Target, a DUF5063 domain-containing protein from Leptospira: MSIIVDSSTSHFPEIKSFVEAVRQYCKMIESIDNQKELCTFLRQVAASIAHLYTCAFDLPEISLQYKFTKVISKSGEYEKSLSSLLGSYNFYNISLAPLDLTQPELAIGALSDDLGELYSDLKSALDCFDRRELSYVEHSLWSWKFGFETHWGEHLTNALQHIHFLLFDQYV

Starting binder: MSLLEKFIMKFIEELIEELKELAEAGGLTFDDAKEIFLEWHEELRKAGASDESLRIFEERFKKVVRQYGFYR

Folding the sequences together gives this model.
């Protein structure tokens, strides 16, 4: 069922909560050059993306009702600033096929890439959402849910696991 | 299954196989996958695909995208 969204989006608290979580995450990344202390940053990121993850499950299923016009947005590039702050803590092992116990495959992930990919996906849809026209709002909601299931959700969970080890694994 | 629905499901199968080939060739970004999805979804709808067939298409599309990933 399509969602008709107008100036009364406050009547859909699940959407409001998710959008607020997206704005908080994006603002934190956009302010990366003001961050001076790694541990403080990592704690804030972990809380932000855990909250975002929780909110994403409540996004409605969107049936595409309109032919969409792509919104081209310049989202900014923060991967280098993130990498600089993270230093040697940036890289970690990830499992490429975690559900396949017969053929485990590891790769090297980068937290700066995870957070940057998350930012890019979330921000471009947010810019589209902020057009406040029905077709753009529906496209944004669909795009967020689609990406949650196929792209930025994986970046988020990989990042969260790595951050947890950075914060609390002083005996490794 | 109606004749139209049988045609639509065959069309979906062909599109999903084409997506697998694109993914295996490499270079497919997440943004590319999104644009391909939106274009093919519209073509299926114009062809008379039911809401149920469109949901099946989306679920199969997402499975391919998750399987092939964008880390490689």
């Amino acid at each position: 069922m399509s969602i008709i969204v107008d100036s009364s989006t406050s009547h859909f608290p699940e959407i409001k909560s998710f959008v607020e979580a997206v704005r908080q995450y994006c603002k934190m990344i956009e302010s990366i050059d003001n961050q001076k202390e790694l541990c403080t940053f990592l704690r804030q990121v972990a809380a932000s993306i855990a909250h975002l993850y929780t909110c994403a499950f409540d996004l409605p299923e969107i049936s595409l009702q309109y032919k969409f016009t792509k919104v081209i947005s310049k989202s900014g590039e923060y991967e280098k600033s993130l990498s600089s702050l993270l230093g040697s803590y940036n890289f970690y092992n990830i499992s490429l096929a975690p559900l396949d116990l017969t053929q485990p495959e590891l790769a090297i992930g980068a937290l700066s890439d995870d957070l940057g990919e998350l930012y890019s996906d979330l921000k471009s849809a947010l810019d589209c959402f902020d057009r406040r026209e029905l077709s753009y709002v529906e496209h944004s909601l669909w795009s967020w849910k689609f990406g949650f299931e196929t792209h930025w959700g994986e970046h988020l969970t990989n990042a969260l696991q790595h951050i947890h080890f950075l914060l609390f694994d002083q005996y490794v | 299954m109606s004749l139209l629905e049988k045609f639509i499901m065959k069309f979906i199968e062909e599109l999903i196989e084409e997506l697998k080939e694109l993914a295996e060739a490499g270079g497919l970004t997440f943004d590319d996958a999104k644009e391909i999805f939106l274009e093919w979804h519209e073509e299926l709808r114009k062809a008379g695909a039911s809401d149920e067939s469109l949901r099946i298409f989306e679920e199969r599309f997402k499975k391919v995208v998750r399987q092939y990933g964008f880390y490689r």

Every complex here is a computer model, and every binding outcome a prediction rather than a measurement.

Problem: In the binder's second helix, L38 rests against target H139 and W142. Is the binder predicted to attach better after L38V?

Solution: No, about as before. Valine keeps target W142 and trades H139 for L64, so a smaller hydrophobic side chain seems adequate. The starting design remains the template, the best so far, on which each trial builds.

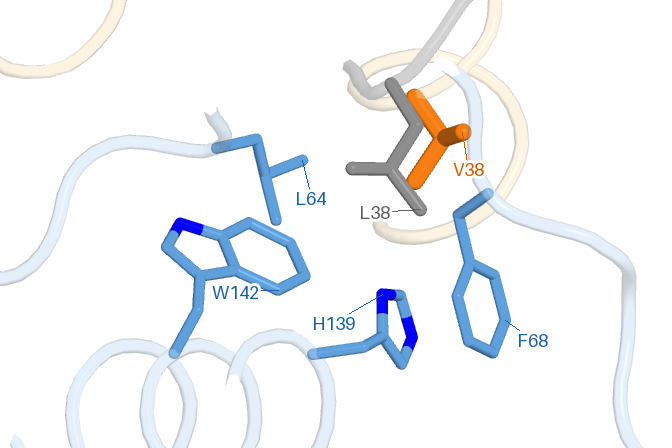
L38V, with the old side chain in gray, the new in orange, and target L64, F68, H139 and W142 in blue. The close-ups each come from a single predicted structure, whose polar contacts are dashed; the discussion ignores those that don't recur across predictions.

Problem: Binder R66, in the third helix, lies against target E149 and T150. In which direction does R66E push predicted binding?

Solution: Downward. Glutamate finds no steady partner, and binder K62 stops packing against target E149. An acid is probably unwelcome beside that acidic residue.

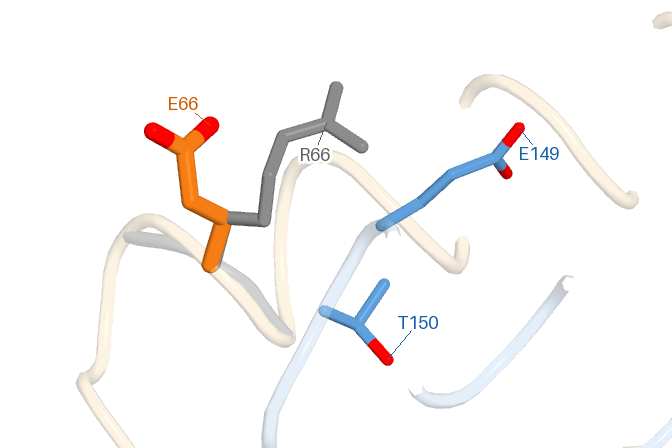
R66E beside target E149 and T150.

Problem: Binder K34 touches target W142 and F146 and hydrogen-bonds to S143. Binder F61 also meets F146, while the terminal R72 pairs with target E105. Does the modeled K34R, F61Y, R72K variant hold on as well as before?

Solution: Yes, about as well. R34 and Y61 keep the aromatic contacts, though the hydrogen bond and salt bridge go. These conservative mutations seem tolerable together, but the template stays.

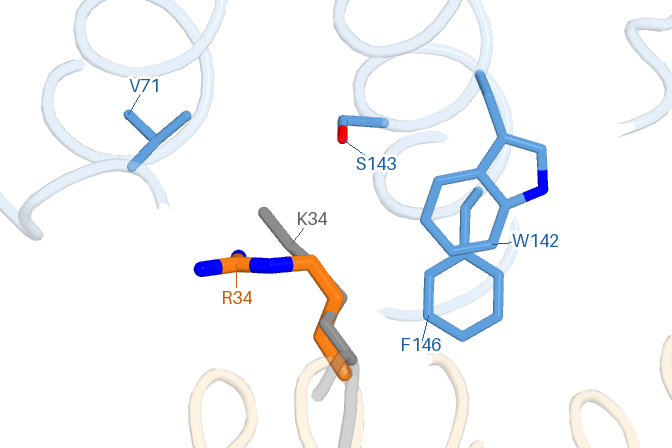
K34R near target W142, S143 and F146.

Problem: Sort K34P, at that second-helix lysine facing target W142, S143 and F146, into a predicted bin: stronger, weaker or no change.

Solution: Weaker. Proline touches both rings but loses the hydrogen bond, and binder F30 leaves target D121, F146 and G147. Lacking a backbone NH, proline may distort the helix.

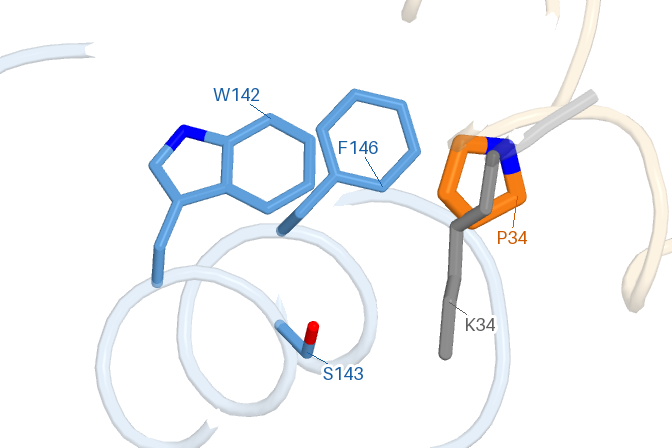
K34P with target W142, S143 and F146.

Problem: Binder V65, in the third helix, leans on target T150. Tag the prediction for V65T: better, worse or tie.

Solution: Tie. The similarly sized but polar threonine only grazes T150, and binder Y71 sheds several contacts, suggesting these contribute little. The template is unchanged.

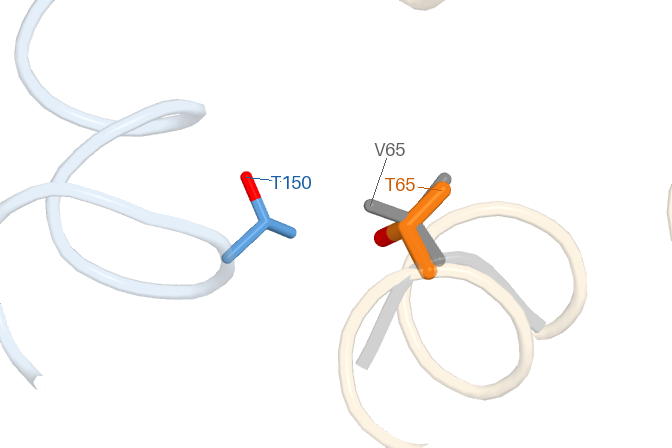
V65T beside target T150.

Problem: Binder K46, in the second helix, has no lasting target contact. If we introduce K46D, should we expect improvement?

Solution: Yes, improvement is expected, and this becomes the template. Aspartate has no steady partner either. Binder D31 no longer sits near the like-charged target D121, but the contacts offer no clear explanation.

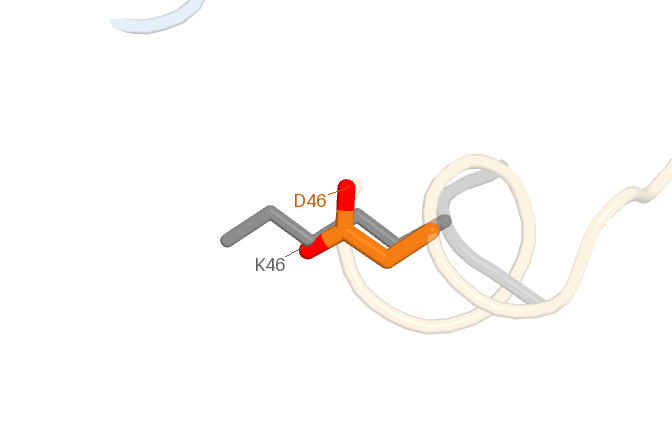
K46D, with no target residue close enough to draw.

Problem: Binder E42, in the second helix, touches target K67, and F70, in the tail, touches target T150 and H151. Is attachment predicted to improve after E42F and F70L?

Solution: Yes, it attaches better, and both mutations join the template. F42 spreads along the target loop from L64 to K67, while L70 keeps only H151. Binder D46 and R72 gain salt bridges to target K67 and E117, respectively. Covering the loop with a ring plausibly helps, though neither mutation is tested alone.

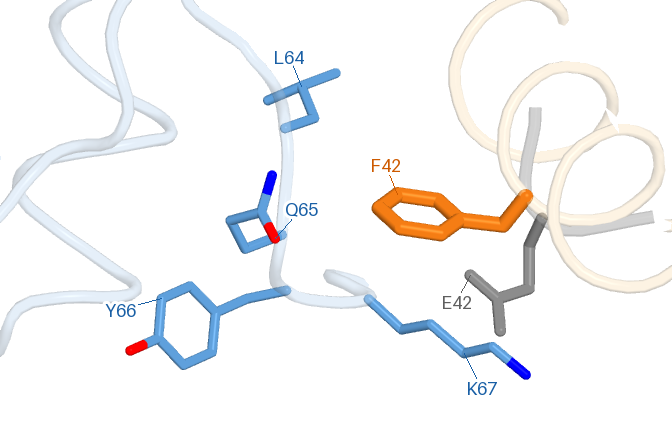
E42F against target L64, Q65, Y66 and K67.

Problem: Binder F30, in the second helix, sits against target D121, F146, G147 and H151. Which way does F30H push predicted binding?

Solution: Nowhere much, so we keep the template. Histidine retains target F146 and H151, suggesting that a smaller, more polar ring suffices.

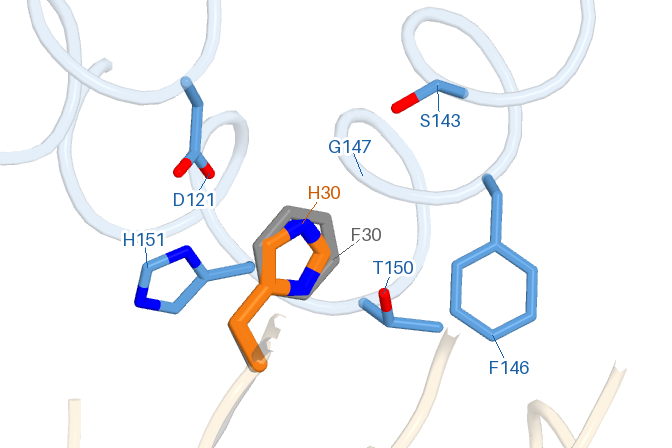
F30H near target D121, F146, G147 and H151.

Problem: Binder K34 still meets target W142, S143 and F146. Does the K34F variant hold on as well in the model?

Solution: No, far less well. Phenylalanine reaches target K70 and H139 too, but the hydrogen bond goes, as does binder D46's salt bridge. Despite touching more, a rigid, uncharged ring apparently fits poorly.

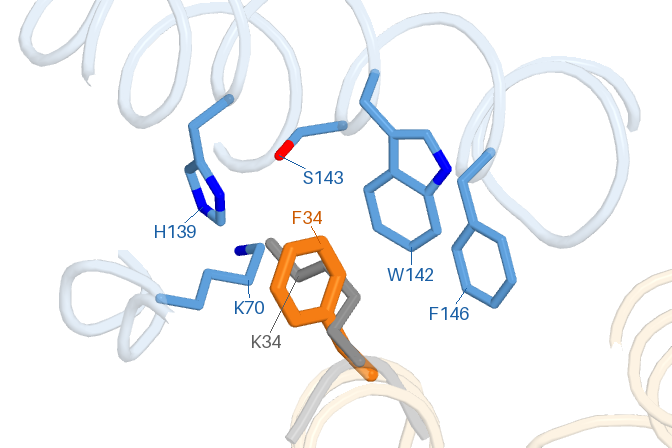
K34F among target K70, H139, W142, S143 and F146.

Problem: Besides K34 at target S143, the binder has H41 on target L64, and E58 hydrogen-bonded to target W142 near the acidic E61. Which predicted bin takes K34V, H41Y and E58F together: stronger, weaker or no change?

Solution: Weaker, by a wide margin. V34 and F58 touch target W142 and F146, and Y41 keeps L64, but both hydrogen bonds and two salt bridges elsewhere vanish. Losing polar partners may be the cost, though no single mutation can be blamed.

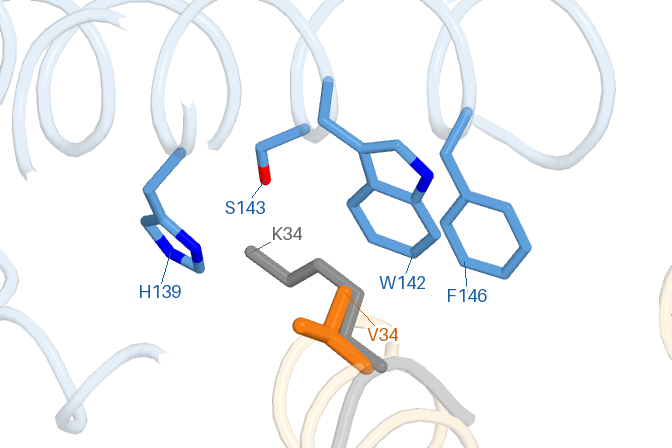
K34V near target H139, W142, S143 and F146.

Problem: Binder H41 touches target L64, and F42 covers target L64 through K67. Is H41W with F42G predicted to be better, worse or a tie?

Solution: Worse. Tryptophan reaches target L64, Q65 and Y66, but glycine hardly meets K67, and binder R45 loses its hydrogen bond to the L64 backbone. The added ring apparently cannot replace the lost one, and glycine may also loosen the helix.

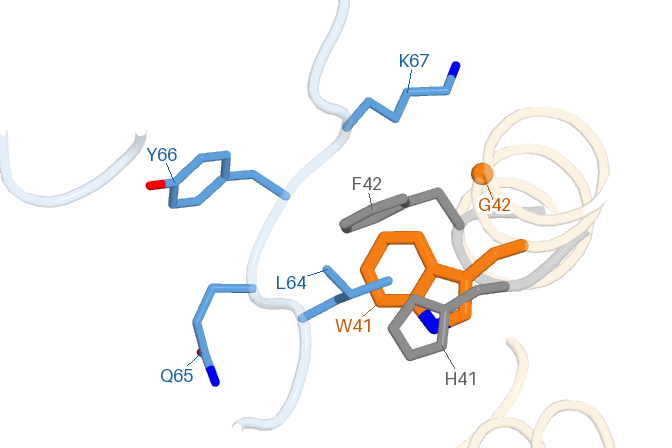
H41W and F42G beside target L64 through K67.

Problem: Binder F30 has acidic target D121 among its neighbors, along with F146, G147 and H151. Should we expect F30R to improve binding?

Solution: No, expect a steep decline. Arginine forms salt bridges with target E117 and D121 and hydrogen-bonds to H151, yet abandons F146, while binder R72 loses E117. Since histidine is tolerated, a ring against F146 probably matters more than charge pairing.

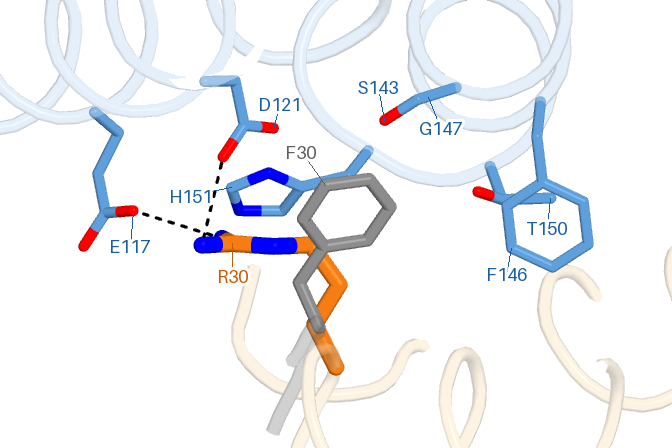
F30R near target E117, D121, F146 and H151.

Problem: Return to binder H41 and F42, on the target's L64 to K67 loop. Is the binder predicted to attach better after H41E and F42T?

Solution: No, much less well. Neither new residue keeps steady contact, and binder R45 and D46 lose their bonds to the loop. Smaller polar side chains seemingly leave it uncovered.

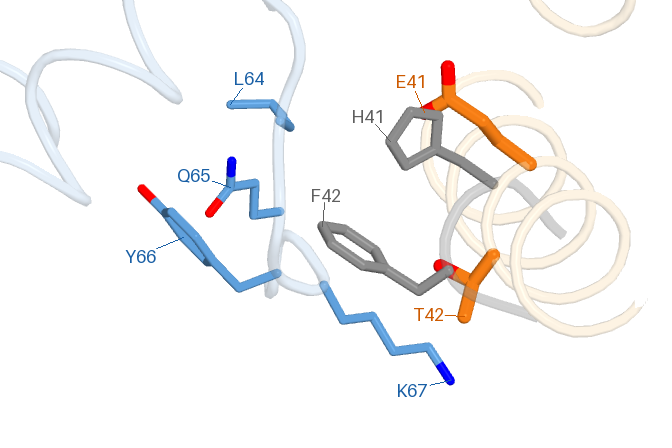
H41E and F42T by target L64 through K67.

Problem: Binder F37 touches target W142, R45 holds target L64 and Q65, and R72 pairs with target E117. Where do F37V, R45V and R72F send predicted binding?

Solution: Sharply downward. V37 still reaches target W142 and adds F146, but V45 and F72 only brush the target, and binder D46 loses its salt bridge. A weakened grip on the loop is one plausible cause among these mixed changes.

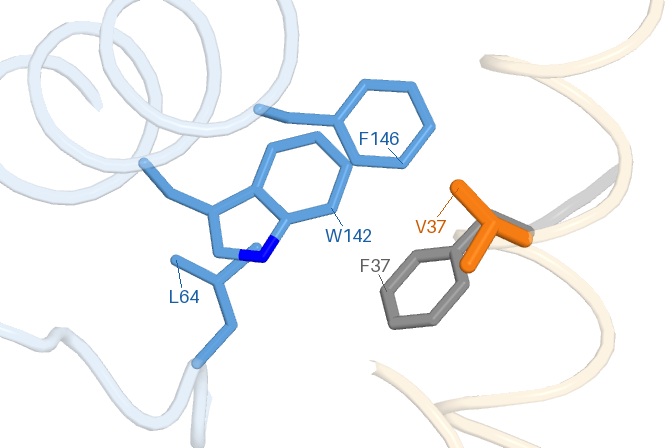
F37V near target L64, W142 and F146.

Problem: In the current template, binder L38 still contacts target H139 and W142. Does the modeled L38V variant hold on as well here?

Solution: Yes, about as well, and the template stands. Valine keeps only target W142, again suggesting that the H139 contact is dispensable.

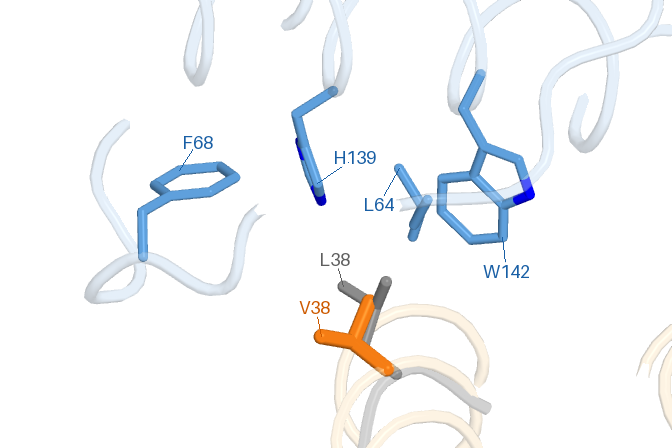
L38V with target L64, F68, H139 and W142.

Problem: Binder D51, in the third helix, and Y71, in the tail, now lack steady contacts, while R72 pairs with target E117. Sort D51E, Y71Q and R72N together by prediction: stronger, weaker or no change.

Solution: Stronger, and all three enter the template. E51 hydrogen-bonds to target S63, as binder R45 now does, and Q71 to target H151 and H155. N72 gives up the salt bridge. New hydrogen bonds at both ends of the interface may outweigh that loss, though the credit cannot be divided.

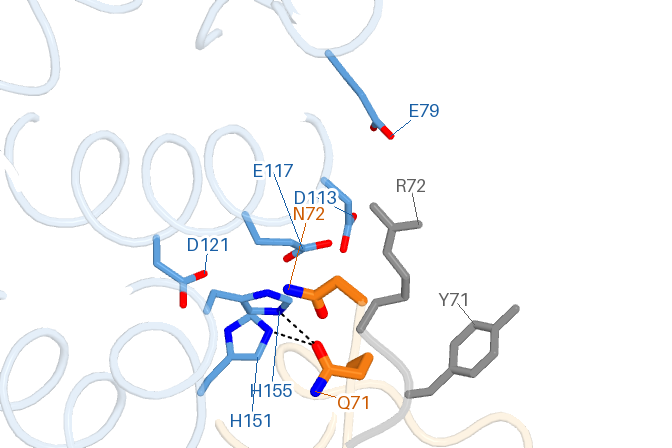
Y71Q and R72N near target E117, D121, H151 and H155.

The best design carries E42F, K46D, D51E, F70L, Y71Q and R72N. It is predicted to bind far better than the start, with a confidently modeled interface.

Final binder: MSLLEKFIMKFIEELIEELKELAEAGGLTFDDAKEIFLEWHFELRDAGASEESLRIFEERFKKVVRQYGLQN

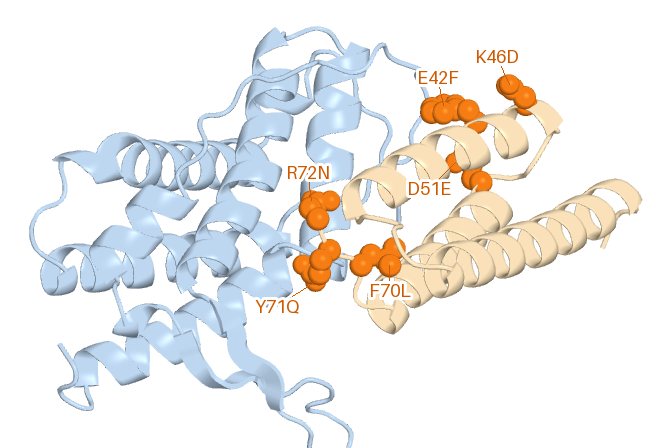
The final complex, with the target pale blue, the binder pale orange and mutated side chains as orange spheres.

What does this target want? Around its W142, F146 and H151, the predictions favor a ring at binder position 30 and a long, positive side chain at 34, where proline and phenylalanine fare badly. Binder F37 and F61 sit on this patch too, and leucine or valine serves at 38. Near target E149, they favor keeping binder R66 over an acid.

Along the target's S63 to K67 loop, the favored designs have binder H41 and F42 for packing, R45 and E51 for hydrogen bonds, and D46 opposite target K67. Binder Q71 adds hydrogen bonds to target H151 and H155. Apart from D46, this evidence comes from combined mutations. The predictions discourage uncovering that loop, or trading the ring at 30 for extra salt bridges.